# A minibinder at the surface of a Vampirovibrio flavin reductase family protein

The starting design is a helical minibinder of 74 residues that lays its second helix across a flavin reductase family protein from Vampirovibrio. Every structure and binding effect described here is computed, not measured.

Target: MSEQLMNKEAIGQAIGRIPSGVFIITAQRGEQKIGMMGSWVAQAGFEPPVISVAIHPEREIYKVIEETGRFSVNVLSNENMNLMKAFSRYSPDQFNDVAHEISENGLVLTEAVAVMHCRFVGKCTLSEHHLFLGEVIDGAYLNHEQAPMVHLRKSGFNY

Starting design: SPPTPEQQAEANAIIRRKPEAVNVMVDFYFKVQERFLAGEDTSPEALRELARELLEEATNPDERQFYRLYMGLQ

Modelled complex:
């Protein structure tokens, strides 16, 4: 038990060295627009272009993505702190004070650094966060002067 | 009373200049997200109290600065 607890601490410290971005994951089901903060987004292939996004099954956006087959990933910079505030909790007017557009391929947070529009193509359910795979079908580099936000955790077992 | 836009911009500029302060801000907003998912109170008043509690426990200067700024801006 003690050796196993020490091993877990070391694992957490190591995982915590993986730098991540900060993102707003968005989706839409009919009139419902939904967004959430996320940090665990990674590229998973070139051809087709695929990204992965970790999403907990208890999040409302989880079922919206499964039902619609679509989601978008908006890359945040240090200039986008108000987007983190807006998307740290759901409300029906979450988008009212947020600059956004609805494109053919998904929601765009126009103040973000970049957006990727994804077709949901599968998921891995090995752990408590499920890894959603998205083929990137469209995207844009929106605000070229802004550098993406970088986030580091002290441990890989906490946000 | 709520901060003026100039006060908000100054606070944001302070936070942006320090990578550790940005990390604390991100951590704080993930805590807010987790509270919301758990059905806990995430009103402005509750979030000010959360920041106050975190400030009481914090020893890192950047962490303490973020929580003080957050409480003053809310």
């Amino acid at each position: 038990m003690s050796e196993q607890l020490m091993n877990k601490e070391a694992i957490g410290q190591a995982i915590g060295r993986i730098p991540s971005g900060v993102f707003i994951i968005t989706a839409q089901r009919g009139e419902q627009k939904i967004g959430m903060m996320g940090s665990w987004v990674a590229q998973a292939g070139f051809e087709p272009p695929v990204i992965s996004v970790a999403i907990h099954p208890e999040r409302e956006i989880y079922k919206v993505i499964e039902e619609t087959g679509r989601f978008s990933v908006n890359v945040l910079s240090n200039e986008n702190m108000n987007l983190m505030k807006a998307f740290s909790r759901y409300s029906p007017d979450q988008f009212n004070d947020v600059a956004h557009e609805i494109s053919e391929n998904g929601l765009v947070l126009t103040e973000a650094v970049a957006v990727m529009h994804c077709r949901f193509v599968g998921k891995c359910t090995l752990s408590e966060h499920h890894l959603f795979l998205g083929e990137v079908i469209d995207g844009a580099y929106l605000n070229h002067e802004q550098a993406p936000m970088v986030h580091l955790r002290k441990s890989g077992f906490n946000y | 009373s709520p901060p003026t836009p100039e006060q908000q911009a100054e606070a944001n500029a302070i936070i942006r200049r320090k990578p550790e302060a940005v990390n604390v801000m991100v951590d704080f907003y993930f805590k807010v997200q987790e509270r919301f998912l758990a059905g806990e109170d995430t009103s402005p008043e509750a979030l000010r109290e959360l920041a106050r509690e975190l400030l009481e426990e914090a020893t890192n200067p950047d962490e303490r600065q973020f929580y003080r700024l957050y409480m003053g801006l809310q």

Early in that helix, the binder's V22 rests on target N78 and M149, while its N23 and D27 hydrogen-bond to the target's L152 backbone and H151, respectively. Midway, binder Y29 and F30 share target M37. At the far end, binder Q33, F36 and L37 meet the target loops bearing R59 and S88 to Y90.

## Along the second helix

Do I to M at position 15, Q to G at 33, E to D at 34 and F to D at 36 together weaken or strengthen the association? They are predicted to strengthen it. Binder G33 gives up glutamine's hydrogen bond to target M37, but its backbone bonds to target R59 and S88. Binder D36 stays against target R89 and bonds to the neighbouring Y90 backbone, while binder positions 15 and 34 lose contact or loosen. Glycine may allow a closer approach, and aspartate may suit the nearby arginine. This variant becomes the working design.

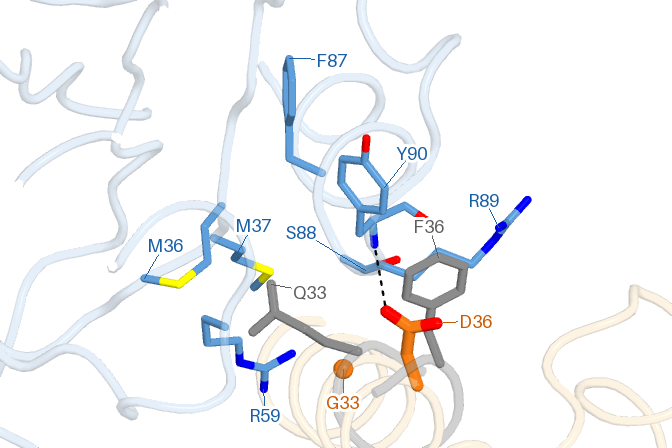
Q to G at 33 and F to D at 36 near target R59, S88, R89 and Y90, with old side chains gray, new ones orange and target residues blue. Here and below, any dashes link polar atoms that lie close in one sampled model; only those that persist from model to model count as bonds in the text.

With E to M at position 20 and M to V at 25, does the variant bind more tightly than the working design? Yes, more tightly, by prediction. Binder E20 has no lasting contact, whereas M20 lies on target V150 and L152, natural partners for a nonpolar side chain. The shorter binder V25 keeps target M81 but leaves M84. The new hydrophobic patch may explain the gain, though neither mutation is tested alone. Both carry forward.

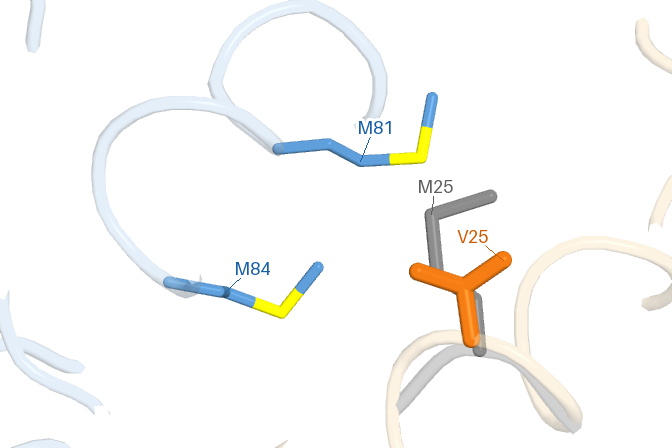
M to V at 25 beside target M81 and M84.

Does the binder bind better with K to R at position 31? No, predicted binding is about the same. Lysine only grazes target Y159, while arginine leans on it and hydrogen-bonds to its backbone. Added contacts need not bring a gain, and the working design keeps K31.

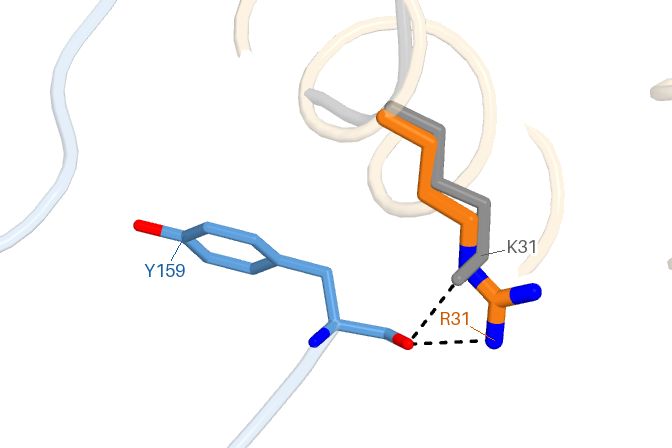
K to R at 31 beside target Y159.

Do F to W at position 30 and Y to L at 70 give the target a stronger partner? No, a far weaker one is predicted. Binder W30 keeps phenylalanine's contacts with target M37, G38, S39 and Y159 and adds a hydrogen bond to S39, but loses H151. Binder L70 hardly reaches target M81, where tyrosine rests. The larger ring at 30 may fit poorly, or the lost support at 70 may matter. Neither mutation is kept.

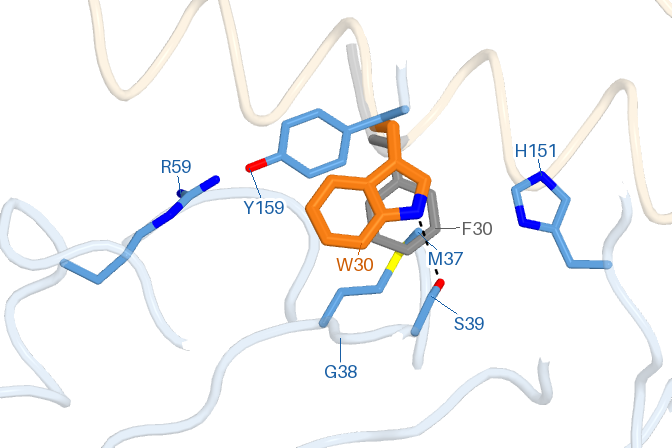
F to W at 30 among target M37, G38, S39, H151 and Y159.

## The target loops at either end

Do G to Q at position 33 and D to F at 36 strengthen or weaken the complex? They greatly weaken it in the model. These restored starting residues regain the bond to target M37 and the packing on Y90, but forfeit the backbone bonds with S88 and Y90. At the helix's other end, binder P19 loses its backbone bond to target N78, and binder M20 leaves its patch, suggesting that the bulk shifts the helix. G33 and D36 matter as a pair, and they stay.

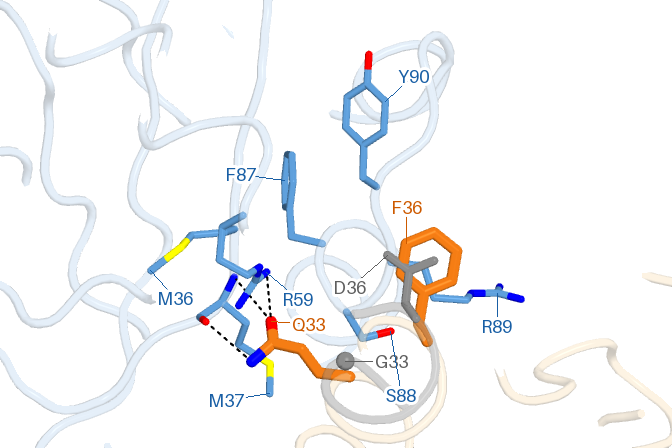
G to Q at 33 and D to F at 36 near target M37, R59, S88, R89 and Y90.

Do P to V at position 19 and D to L at 36 favour or disfavour binding? They are predicted to disfavour it strongly. Binder P19 and D36 hydrogen-bond to target N78 and Y90, respectively, and leucine's side chain cannot form such a bond. The variant cannot be placed reliably on the target, however, so its contacts offer no explanation. It is dropped.

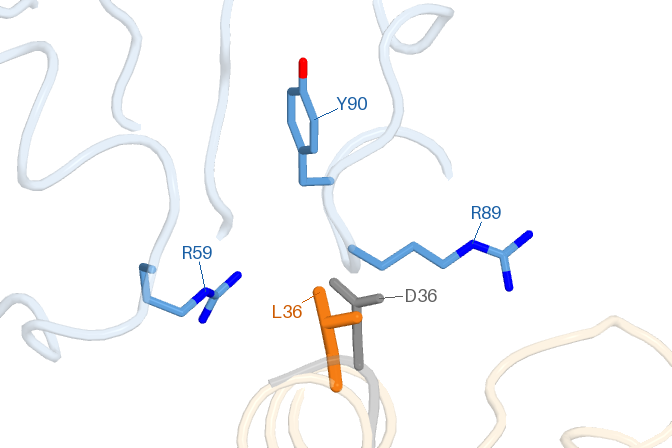
D to L at 36 with target R59, R89 and Y90.

Do V to M at position 22 and D to W at 34 weaken or strengthen the association? They weaken the computed association sharply. Binder M22 touches target N78, M81 and M149, just as valine does, and binder W34 adds target H56 and H129 to aspartate's contact with Y159. Yet binder P19 loses its bond and binder F30 leaves target H151, perhaps because the larger residues disturb the fit. The working design stands.

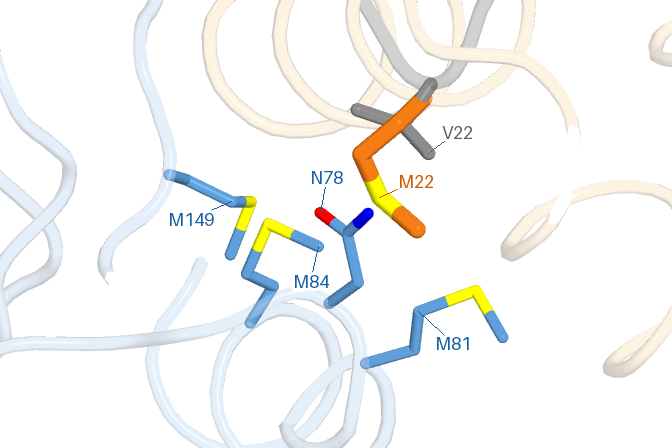
V to M at 22 among target N78, M81 and M149.

## The central methionines and the target's tail

With P to H at position 19, N to T at 23, Y to L at 29 and L to S at 37, does the variant bind more tightly? No, it is expected to bind much less tightly. Binder H19 lacks the bond to target N78, and binder T23 lacks asparagine's bonds to the target backbone at V150 and L152. Binder L29 keeps tyrosine's partners, while S37 no longer reaches target H56. The lost hydrogen bonds are a plausible cause, but no single mutation can be blamed. All are discarded.

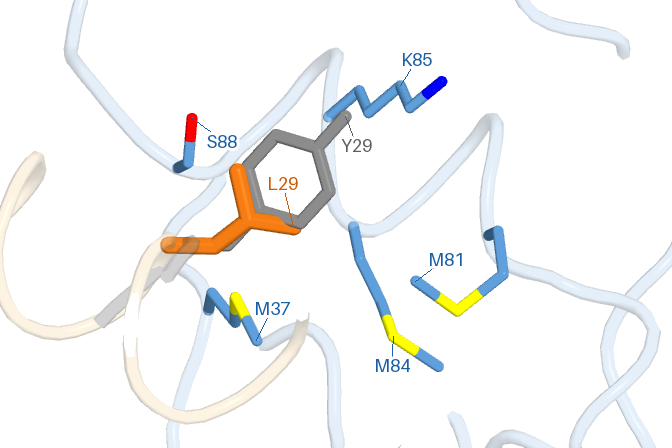
Y to L at 29 among target M37, M84, K85 and S88.

Does the binder do better with P to D at position 19 and D to S at 27? No, predicted binding is far worse. Binder D19 lets go of target N78, and binder S27 bonds to the target's Y159 backbone instead of H151. Binder M20 also leaves its patch. Proline may help set the start of the helix, though the change at 27 could matter as much. Neither mutation stays.

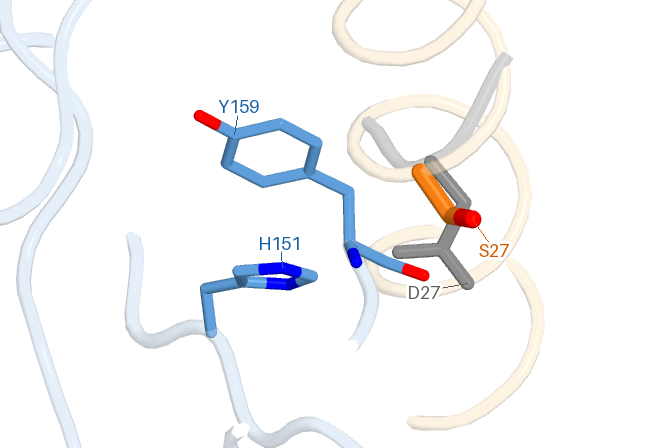
D to S at 27 with target H151 and Y159.

Does Y to Q at position 29 give the target a stronger partner? No, a much weaker one in the model. Tyrosine spans target M37, M84, K85 and S88, while glutamine keeps the methionines and hydrogen-bonds to S88 but loses K85. A polar bond seems poor compensation for a broad ring against nonpolar side chains. The binder keeps Y29.

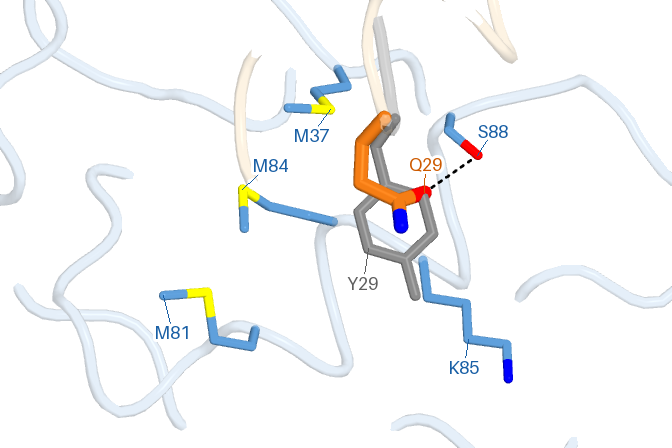
Y to Q at 29 among target M37, M84, K85 and S88.

## The ends of the contact helix

Do D to P at position 34 and L to Y at 37 strengthen or weaken the complex? They are predicted to weaken it greatly. Both positions keep their partners, and binder Y37 adds a hydrogen bond to target Y159, but the binder's distant P19 and M20 lose their contacts. Proline within a helix breaks backbone hydrogen bonding and may distort this one. The variant is set aside.

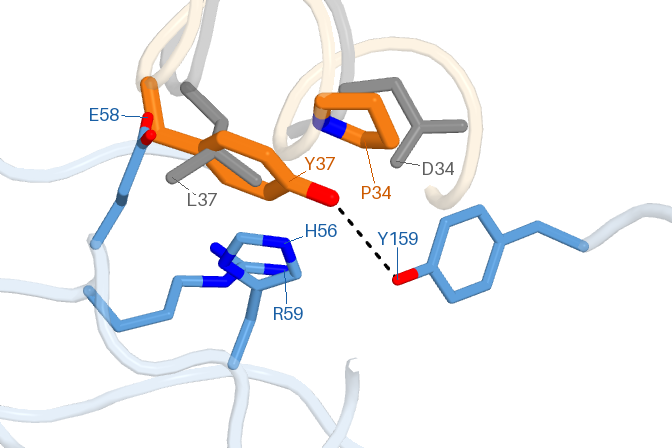
L to Y at 37 and D to P at 34 near target H56, E58, R59 and Y159.

Do V to N at position 22 and N to A at 23 favour or disfavour binding? They disfavour it, by prediction. Binder N22 hydrogen-bonds to target N78 but loses valine's contact with M149. Binder A23 gives up target V150, H151 and L152, and binder D27 loses its bond to H151. A looser hold on this target loop probably contributes, and neither mutation is kept.

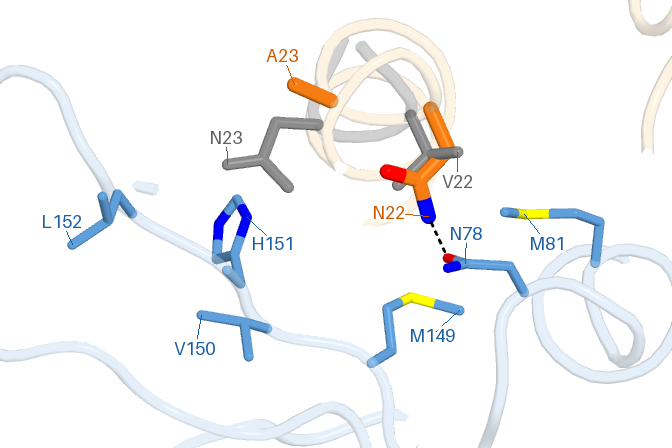
V to N at 22 and N to A at 23 near target N78 and M149 to L152.

Do V to F at position 22, D to I at 36, F to M at 66 and Y to V at 70 weaken or strengthen the association? They weaken the modelled association severely. Binder F22 additionally reaches target M84, but binder I36 lacks the bond to target Y90. In the binder's fourth helix, F66 and Y70 rest on target M81, and their replacements do not. These losses may outweigh the added packing. The working design is unchanged.

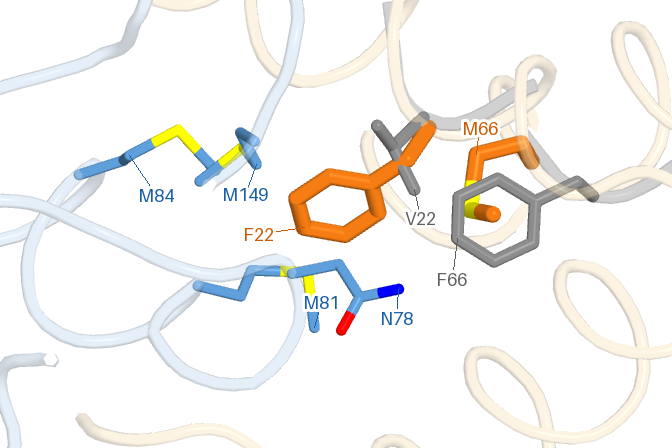
V to F at 22 and F to M at 66 near target N78, M81, M84 and M149.

## From the rim to the centre

With K to N at position 18, does the variant bind more tightly? Yes, tighter binding is predicted. Neither side chain holds a target contact, so the effect appears indirect, perhaps through the loop leading into the second helix. Binder M20 gains target H151, and binder D27 and K31 settle on target Y159, while binder N23, V25 and F30 each lose a contact. These shifts do not clearly explain the gain. N18 joins the working design.

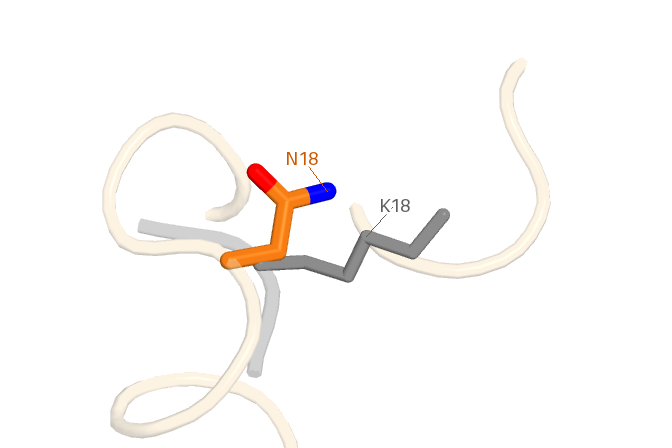
K to N at 18, with no target residue near enough to draw.

Does the binder bind better with N to K at position 12? No, about the same in the model. Neither residue steadily touches the target from this spot in the first helix, which fits the lack of effect. The binder keeps N12.

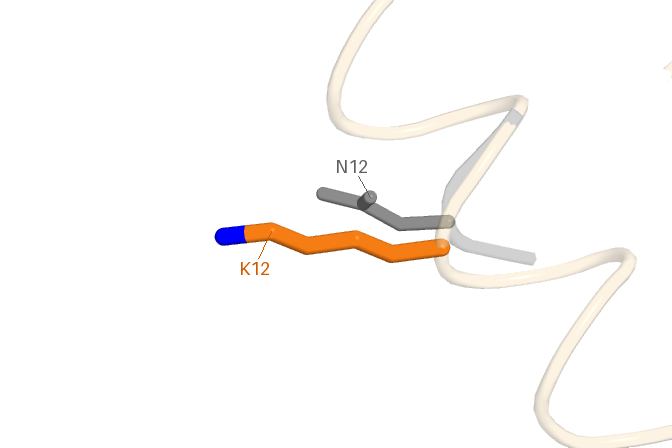
N to K at 12, with no target residue near enough to draw.

Now that the binder carries N18, does Y to Q at position 29 give the target a stronger partner? No, a weaker one is predicted. Glutamine here touches all of tyrosine's partners and bonds to target S88, yet binder P19 and V22 lose target N78. Reaching the same neighbours apparently does not reproduce the ring's fit, so Y29 stays.

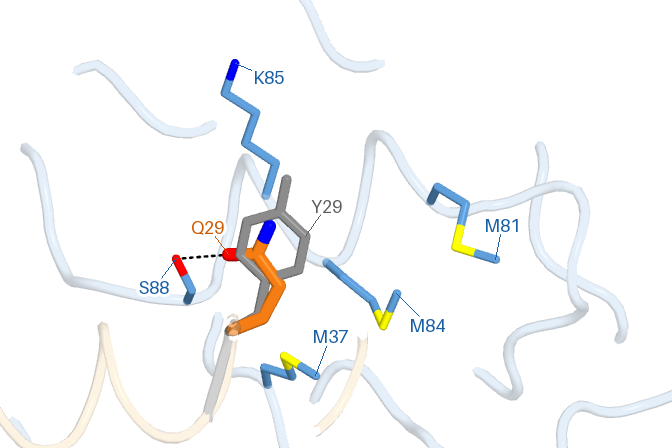
Y to Q at 29 beside target M37, M84, K85 and S88.

## The whole interface

The best design is the variant that introduces N18, and it is predicted to bind far better than the start. It also carries M15, M20, V25, G33, D34 and D36.

Final design: SPPTPEQQAEANAIMRRNPMAVNVVVDFYFKVGDRDLAGEDTSPEALRELARELLEEATNPDERQFYRLYMGLQ

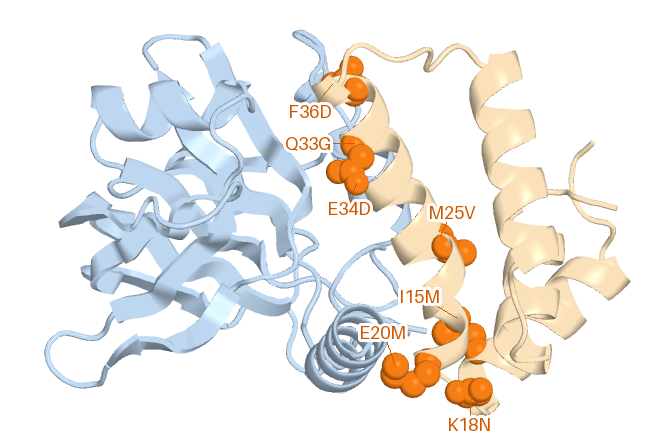
The final complex, with the target pale blue, the binder pale orange and side chains that differ from the start as orange spheres.

The predictions favour a helix seated at both ends. Near its start, they favour binder P19 by target N78, preceded by asparagine at 18. Nonpolar binder M20 and V22 and hydrogen-bonding N23 and D27 hold the target loop from M149 to L152. In the centre, the binder's aromatic Y29 and F30 cover target M37 and its neighbours, with binder F66 and Y70 on target M81. At the far end, a tiny G33 paired with an acidic D36 suits the target's R59 and S88 to Y90 loops.

The predictions argue directly against glutamine at binder position 29. From combined mutations, they also caution against extra bulk at 22, 30 or 33, hydrophobic residues at 36, proline at 34 and replacing P19. A new local contact is seldom favoured when the start of the helix loses its hold.